# Mutating a minibinder against a DUF3775 domain-containing protein

The target is a DUF3775 domain-containing protein from Alphaproteobacteria.

Target sequence: MNIAEKMVRTLIDRARAYDSKEQIDDYETDPDSGESDAVESLLTGNIDPIRTEIEDWLGSLDEEAQAELVALYWIGRGDYEGRDFPDAVREARSRRSGPTEDYLLGAPMLGDYLELGLDAVIEADVFDDA

Starting binder: DLLEELIDILKEVLKDFLDSPNEPDFDELEKEFDKLMRELFKERRKGGNDKEKGKKIGDKVKSITKEFRKKKREVREFFREWE

Predicted structure:
Amino acid sequence: MNIAEKMVRTLIDRARAYDSKEQIDDYETDPDSGESDAVESLLTGNIDPIRTEIEDWLGSLDEEAQAELVALYWIGRGDYEGRDFPDAVREARSRRSGPTEDYLLGAPMLGDYLELGLDAVIEADVFDDA
Amino acid sequence: DLLEELIDILKEVLKDFLDSPNEPDFDELEKEFDKLMRELFKERRKGGNDKEKGKKIGDKVKSITKEFRKKKREVREFFREWE
Repeated sequence: MNIAEKMVRTLIDRARAYDSKEQIDDYETDPDSGESDAVESLLTGNIDPIRTEIEDWLGSLDEEAQAELVALYWIGRGDYEGRDFPDAVREARSRRSGPTEDYLLGAPMLGDYLELGLDAVIEADVFDDA
Repeated sequence: DLLEELIDILKEVLKDFLDSPNEPDFDELEKEFDKLMRELFKERRKGGNDKEKGKKIGDKVKSITKEFRKKKREVREFFREWE
């Protein structure tokens, strides 16, 4: 796996934060104190910084690293096992049809599925080392 | 135990829904599926010290997600829709 585990763990954390914020955005308005903050955000033209950060991060990765993240997501969904990581990466490269960040950021619970996939790949590597 | 029972109930409901001859509303079904998965992930995170429980929940999530996606694909192929 070319992408560092530390980077994947950072993405997992950011994706969880994004996923929680997306649920809140459906409601739009905060409680009483949040209403003042919501008005301030509209006046300043605030953009979701978590979404932008993740988009920039994913877009800066080369195509192989992007395919590795998609493979981790697919493993987390159960479509592949952790031992199948190389095959999943090959398939992710083969099936790429658009920007990886659009694909991944459209996925609910991205961070949670990525964590499942990463843990599965690490578990498979531990067996290989033994 | 209660969480495992809810998972089994959902699997049975999804199976009946996806086996129906009627064309299902995938958007609504996906929303219900996602809602259940969010509860499972929340439970997995709550059991932070119990790695064996967290792994069991994770394995269940993967199994259910795989079955849901497989059934969705089979229904789509039956209706011959292009992606």

Every structure and outcome here comes from computational prediction, with nothing measured in an assay.

## Phenylalanine 33 to tryptophan, methionine 37 to arginine

On the binder's second helix, Phe33 grazes the target's Tyr113, and Met37 rests against the target's Met109. With both mutations, the binder is predicted to bind far worse than its parent sequence, the starting design.

No reliable binding position emerges. Arginine may suit the greasy methionine poorly, or tryptophan may be too bulky.

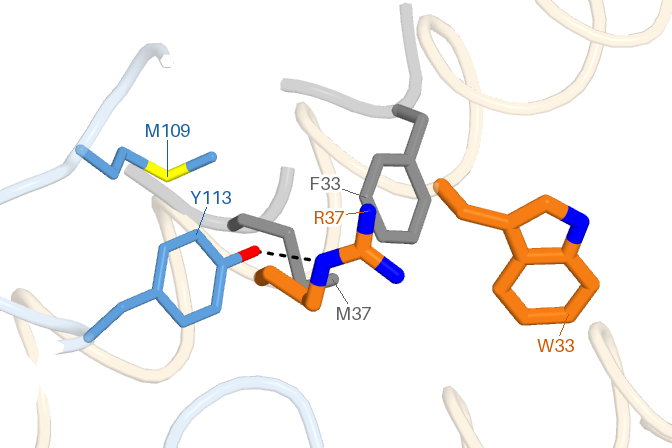
Methionine 37 to arginine and phenylalanine 33 to tryptophan, with old side chains gray, new ones orange, and target Met109 and Tyr113 blue. These views use one predicted model apiece and draw its polar contacts as dashes; the text goes by what most predictions agree on, which may be fewer bonds.

## Phenylalanine 33 to leucine, phenylalanine 41 to threonine, glutamate 83 to methionine

Binder Phe33 is marginal and the terminal Glu83 has no lasting partner, but Phe41, on helix 2, lies against target Met109, Asp112, Tyr113 and Leu116. So mutated, the binder is expected to bind much less readily.

Its placement becomes uncertain. Small, polar threonine probably cannot cover the ring's patch, though the other mutations may contribute.

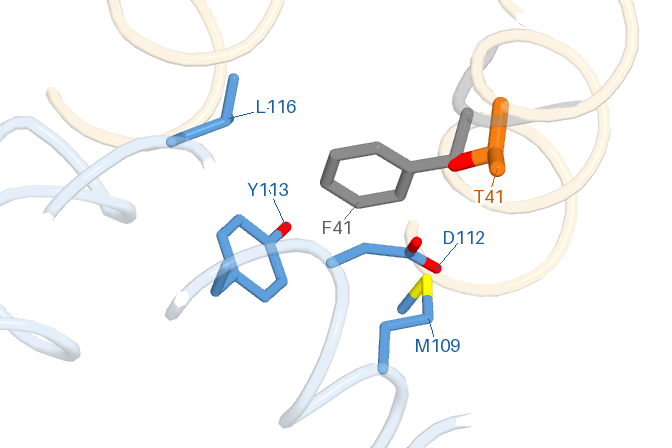
Phenylalanine 41 to threonine, overlaid on the earlier pose beside target Met109, Asp112, Tyr113 and Leu116.

## Arginine 38 to lysine, lysine 55 to tyrosine, threonine 65 to isoleucine

Binder Arg38, on helix 2, forms a salt bridge with target Asp19 and touches Gln23 and Met109. On helix 3, Lys55 pairs with target Glu123, while Thr65 meets target Arg77 and hydrogen-bonds to Tyr113. The thing to know about this combination is that it greatly weakens the predicted interaction.

No dependable complex results. Lost polar contacts are a plausible cause, since tyrosine lacks lysine's charge and isoleucine lacks threonine's hydroxyl.

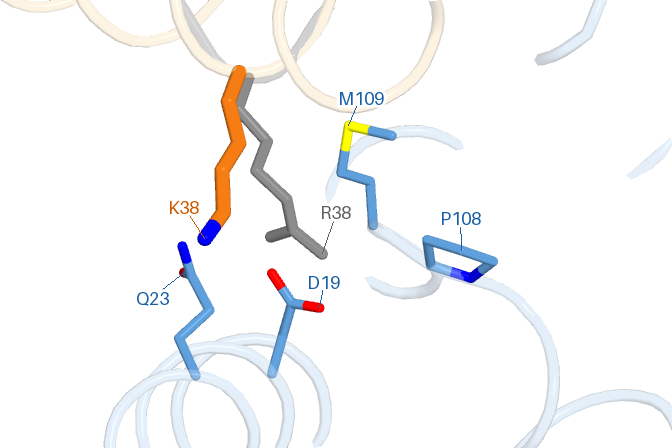
Arginine 38 to lysine, overlaid on the earlier pose near target Asp19, Gln23 and Met109.

## Aspartate 34 to asparagine, lysine 62 to arginine, arginine 69 to tyrosine

Binder Asp34, on helix 2, touches target Met109. On helix 3, Lys62 meets target Gly76 and Gly78, and Arg69 pairs with target Asp79 while pressing against the like-charged Arg77. Predicted affinity improves, and this variant becomes the parent sequence.

Asn34 keeps its contact, Arg62 also reaches target Leu116, and Tyr69 lies against target Arg77. Binder Arg73 takes over the Asp79 bridge, itself nearing Arg77, while binder Arg44 loses target Leu116 and Asp119. An uncharged ring may suit Arg77 better, but no mutation can be credited alone.

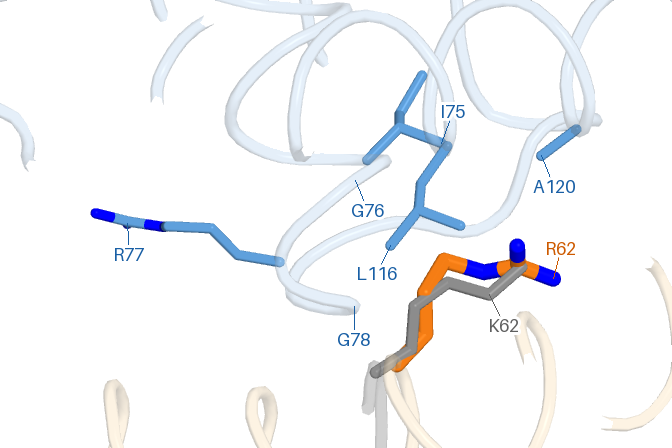
Lysine 62 to arginine, near target Gly76, Gly78 and Leu116.

## Phenylalanine 41 to lysine, lysine 66 to arginine, tryptophan 82 to phenylalanine

Binder Phe41 covers the patch around target Tyr113, Lys66 shares a backbone hydrogen bond with target Arg77, and Trp82, in the tail, bonds to target Ser97. Judged against the parent sequence, this variant's modelled hold is far looser.

It finds no convincing position. Burying lysine's charge on a largely hydrophobic patch is the likeliest of the possible causes.

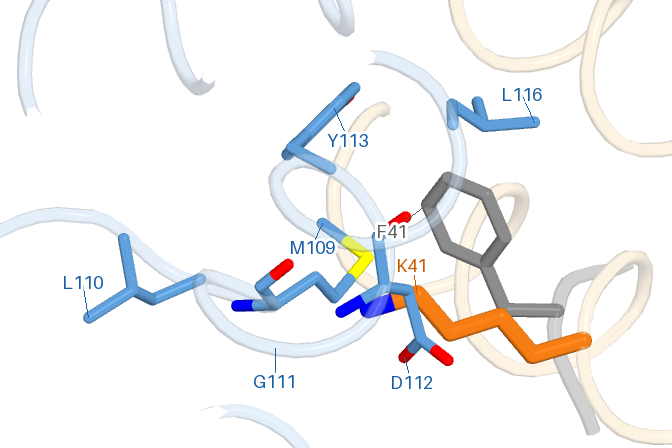
Phenylalanine 41 to lysine, overlaid on the earlier pose beside target Met109, Asp112, Tyr113 and Leu116.

## Valine 61 to asparagine, lysine 66 to aspartate

On binder helix 3, Val61 touches target Leu116, and Lys66 meets target Arg77 and Gly78. The binder carrying both mutations falls far short of the parent sequence in predicted binding.

Its contacts cannot be assigned reliably. Asparagine puts a polar group beside a leucine, and aspartate may repel the target's nearby Asp79.

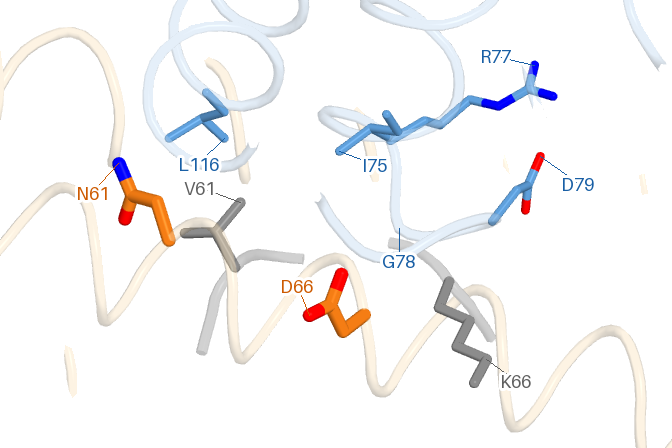
Valine 61 to asparagine and lysine 66 to aspartate, near target Arg77, Asp79 and Leu116.

## Phenylalanine 41 to leucine, tyrosine 69 to phenylalanine

Binder Phe41 spans target Met109, Asp112, Tyr113 and Leu116, while Tyr69 leans on target Arg77. The mutated binder is expected to bind less readily.

It sits differently, with Leu41 touching only target Met109 and Phe69 meeting target Arg77 and Asp79. Hydrophobicity alone may not replace the broad ring at 41, although the lost hydroxyl at 69 could also matter.

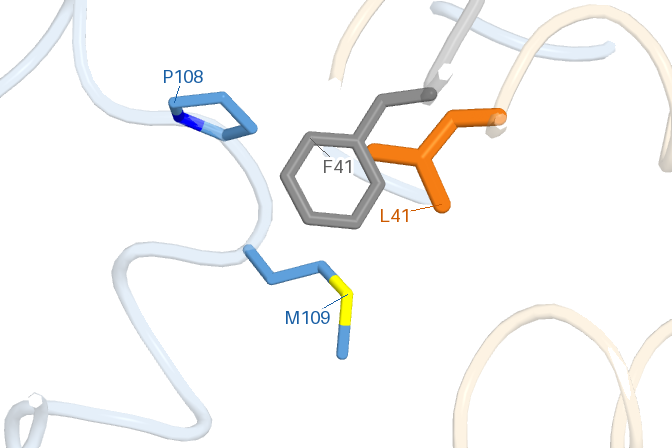
Phenylalanine 41 to leucine, with the old binder overlaid on the new pose near target Pro108 and Met109.

## Phenylalanine 41 to leucine, tryptophan 82 to phenylalanine

Binder Phe41 starts on the same patch, and Trp82 against target Ser97. Together, these mutations sharply weaken the computed interaction.

Leu41 keeps only target Asp112 and Leu116, Phe82 has no stable partner, and binder Arg73 loses target Asp79. Binder Arg44 and Arg62 gain polar contacts that apparently cannot compensate. Shrinking both large side chains probably sacrifices too much packing.

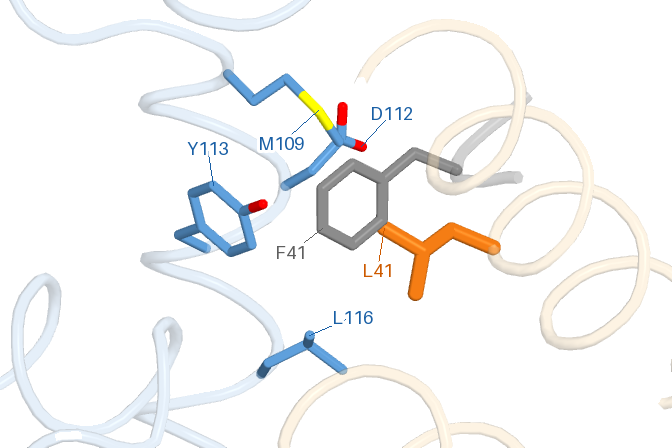
Phenylalanine 41 to leucine, beside target Met109, Asp112, Tyr113 and Leu116.

## Arginine 38 to tryptophan

Binder Arg38 bridges to target Asp19 and lies along Gln23 and Met109. With this single mutation, predicted affinity worsens greatly.

No trustworthy arrangement remains. Tryptophan cannot supply the charge pair, and its rigid rings may not fit where a flexible arginine does.

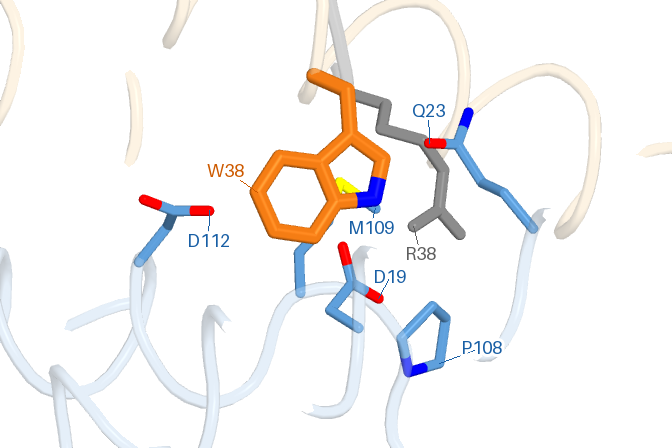
Arginine 38 to tryptophan, overlaid on the earlier pose near target Asp19, Gln23 and Met109.

## Arginine 45 to phenylalanine

Binder Arg45, on helix 2, pairs with target Asp112 but also touches the target's positive Arg16. Compared with the parent sequence, the variant's predicted hold is much looser.

The binder has no well-defined placement. The salt bridge seems to be worth more than any relief from repulsion.

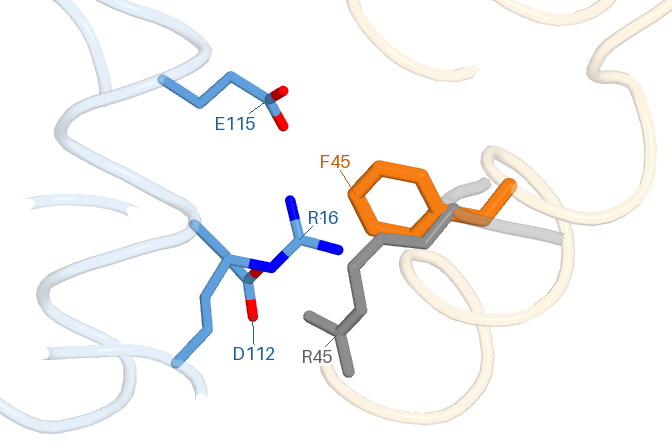
Arginine 45 to phenylalanine, near target Arg16, Asp112 and Glu115.

## Arginine 80 to glycine

Arg80, in the binder's tail, makes no lasting target contact. Carrying glycine here, the binder outperforms the parent sequence in predicted binding, and the mutation is kept.

Gly80 only brushes target Arg95, but binder Trp82 now reaches target Trp74. A small, uncharged residue may let the tail settle against this arginine-rich region.

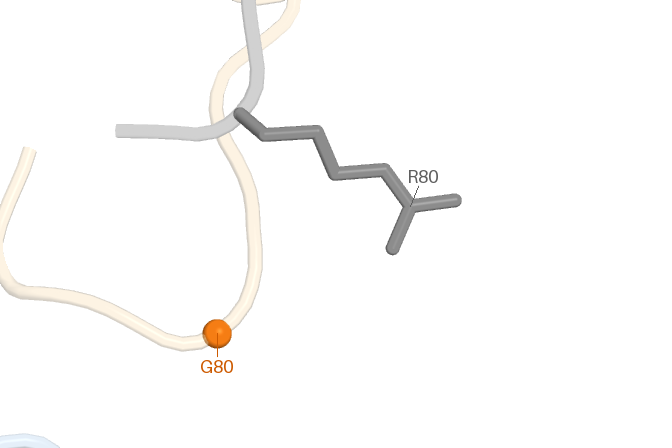
Arginine 80 to glycine, with the old binder overlaid on the new pose and no target residue close enough to draw.

## Lysine 35 to arginine, arginine 73 to alanine, glutamate 81 to leucine

Binder Lys35 has no regular partner, Arg73 bridges to target Asp79 near Arg77, and Glu81 touches target Ser97. The binder is now modelled to bind less readily.

None of the new residues engages the target consistently, and binder Trp82 loses target Arg95. The missing bridge, a loosened tail, or both could be responsible.

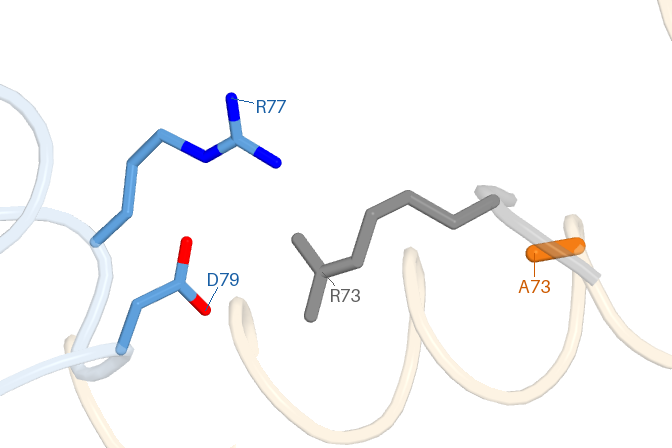
Arginine 73 to alanine, near target Arg77 and Asp79.

## Arginine 45 to aspartate, threonine 65 to phenylalanine, tyrosine 69 to methionine

Binder Arg45 pairs with target Asp112, Thr65 hydrogen-bonds to the backbone of target Arg77, and Tyr69 rests on that same arginine. This combination greatly weakens the predicted interaction.

Asp45 pairs with target Arg16 instead, Phe65 keeps the packing without the hydrogen bond, and Met69 disengages. Binder Lys66 also loses its backbone bond to Arg77, suggesting that helix 3 fits less closely there, despite contacts gained elsewhere.

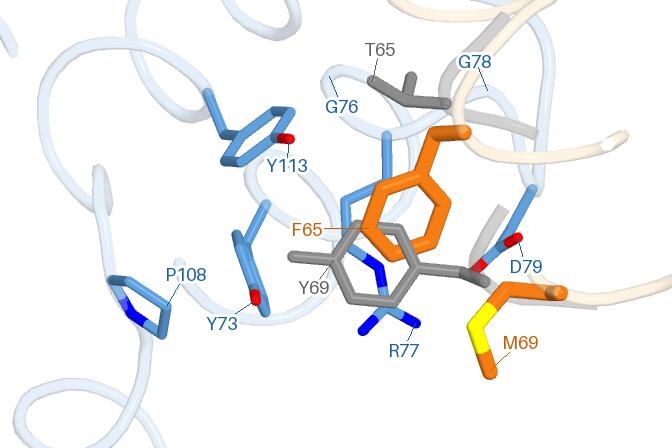
Threonine 65 to phenylalanine and tyrosine 69 to methionine, near target Arg77, Asp79 and Tyr113.

## Glutamate 12 to arginine, glutamate 83 to valine

Binder Glu12, on helix 1, has no stable target contact, while Glu83 now makes a backbone hydrogen bond to target Arg77. Computed affinity improves, and both mutations join the parent sequence.

Arg12 remains unengaged, and Val83 adds a backbone bond to target Tyr103. Binder Val61, Arg62 and Glu81 gain contacts with target Leu116, Ile75 and Arg95, respectively. The tail may sit better, or the added net positive charge may suit this acidic target.

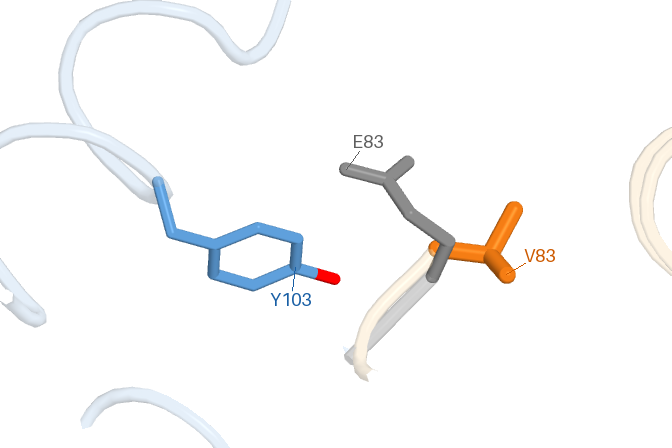
Glutamate 83 to valine, beside target Tyr103.

## Arginine 44 to serine, arginine 45 to lysine, arginine 62 to tryptophan

These binder arginines bridge to target Glu115, Asp112 and Glu81, respectively, and Arg62 also bonds to the backbone of target Ile75 and Tyr80. Judged against the parent sequence, the variant's expected hold is far looser.

Ser44 disengages, Lys45 switches to target Glu115, and Trp62 merely rests against target Ile75 and Gly78. Binder Lys55 also loses target Glu123. Dismantling this polar network probably explains the drop.

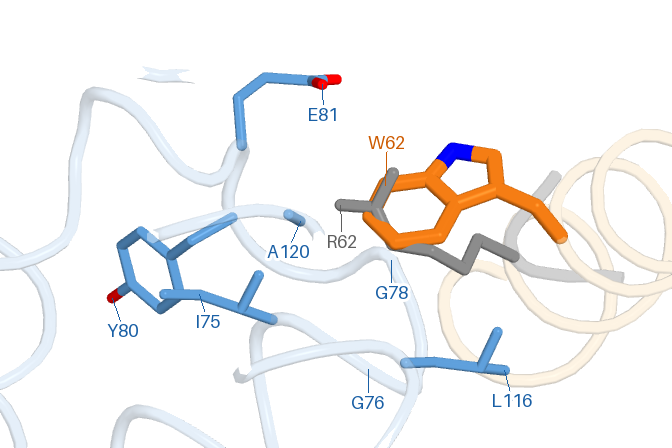
Arginine 62 to tryptophan, near target Ile75, Gly78, Tyr80 and Glu81.

## Glycine 80 to serine

Binder Gly80 skims target Arg95. With serine here, the binder roughly matches the parent sequence in predicted binding, and glycine stays.

Ser80 makes the same faint contact, while binder Met37 gains target Tyr113 and binder Val61 loses target Leu116. Small size or lack of charge may matter more here than glycine's special flexibility.

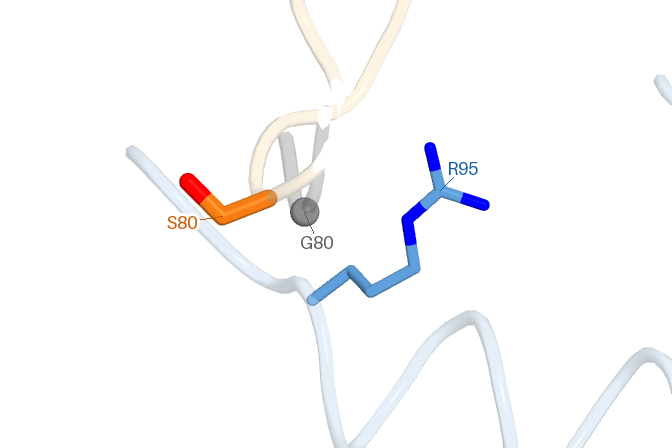
Glycine 80 to serine, beside target Arg95.

## The resulting design

The best design carries Arg12, Asn34, Arg62, Tyr69, Gly80 and Val83, and is predicted to bind far better than the start, with a confidently modelled interface.

Final binder: DLLEELIDILKRVLKDFLDSPNEPDFDELEKEFNKLMRELFKERRKGGNDKEKGKKIGDKVRSITKEFYKKKREVREFFGEWV

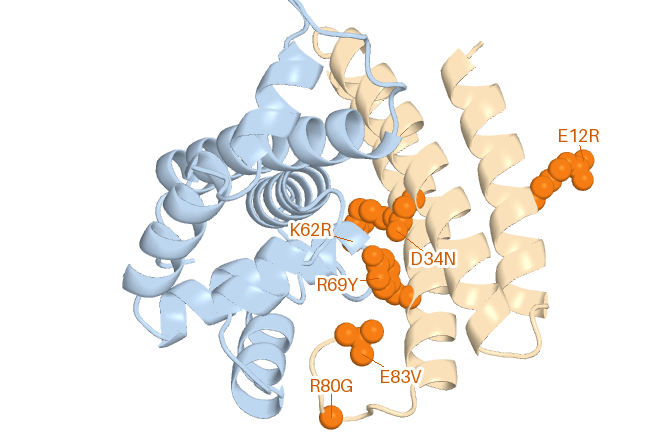
The final complex, with the target pale blue, the binder pale orange, and side chains that differ from the start as orange spheres.

On binder helix 2, the predictions favor a broad aromatic ring at 41 against target Met109, Tyr113 and Leu116, flanked by arginines at 38, 44 and 45 for target Asp19, Glu115 and Asp112. On helix 3, they favor Arg62, a small polar Thr65 and an aromatic Tyr69 around target residues 75 to 81, a hydrophobic Val61, and positive charges at 55 and 73. In the tail, they favor a small neutral residue at 80, Trp82 against target Trp74 and its surroundings, and an uncharged side chain at 83.

The clearest changes to avoid are aromatic replacements for binder Arg38 or Arg45, each tested alone. Combined mutations also argue against shrinking or charging position 41, putting hydrophobic bulk at 65, and removing the salt bridges to the target's acidic residues.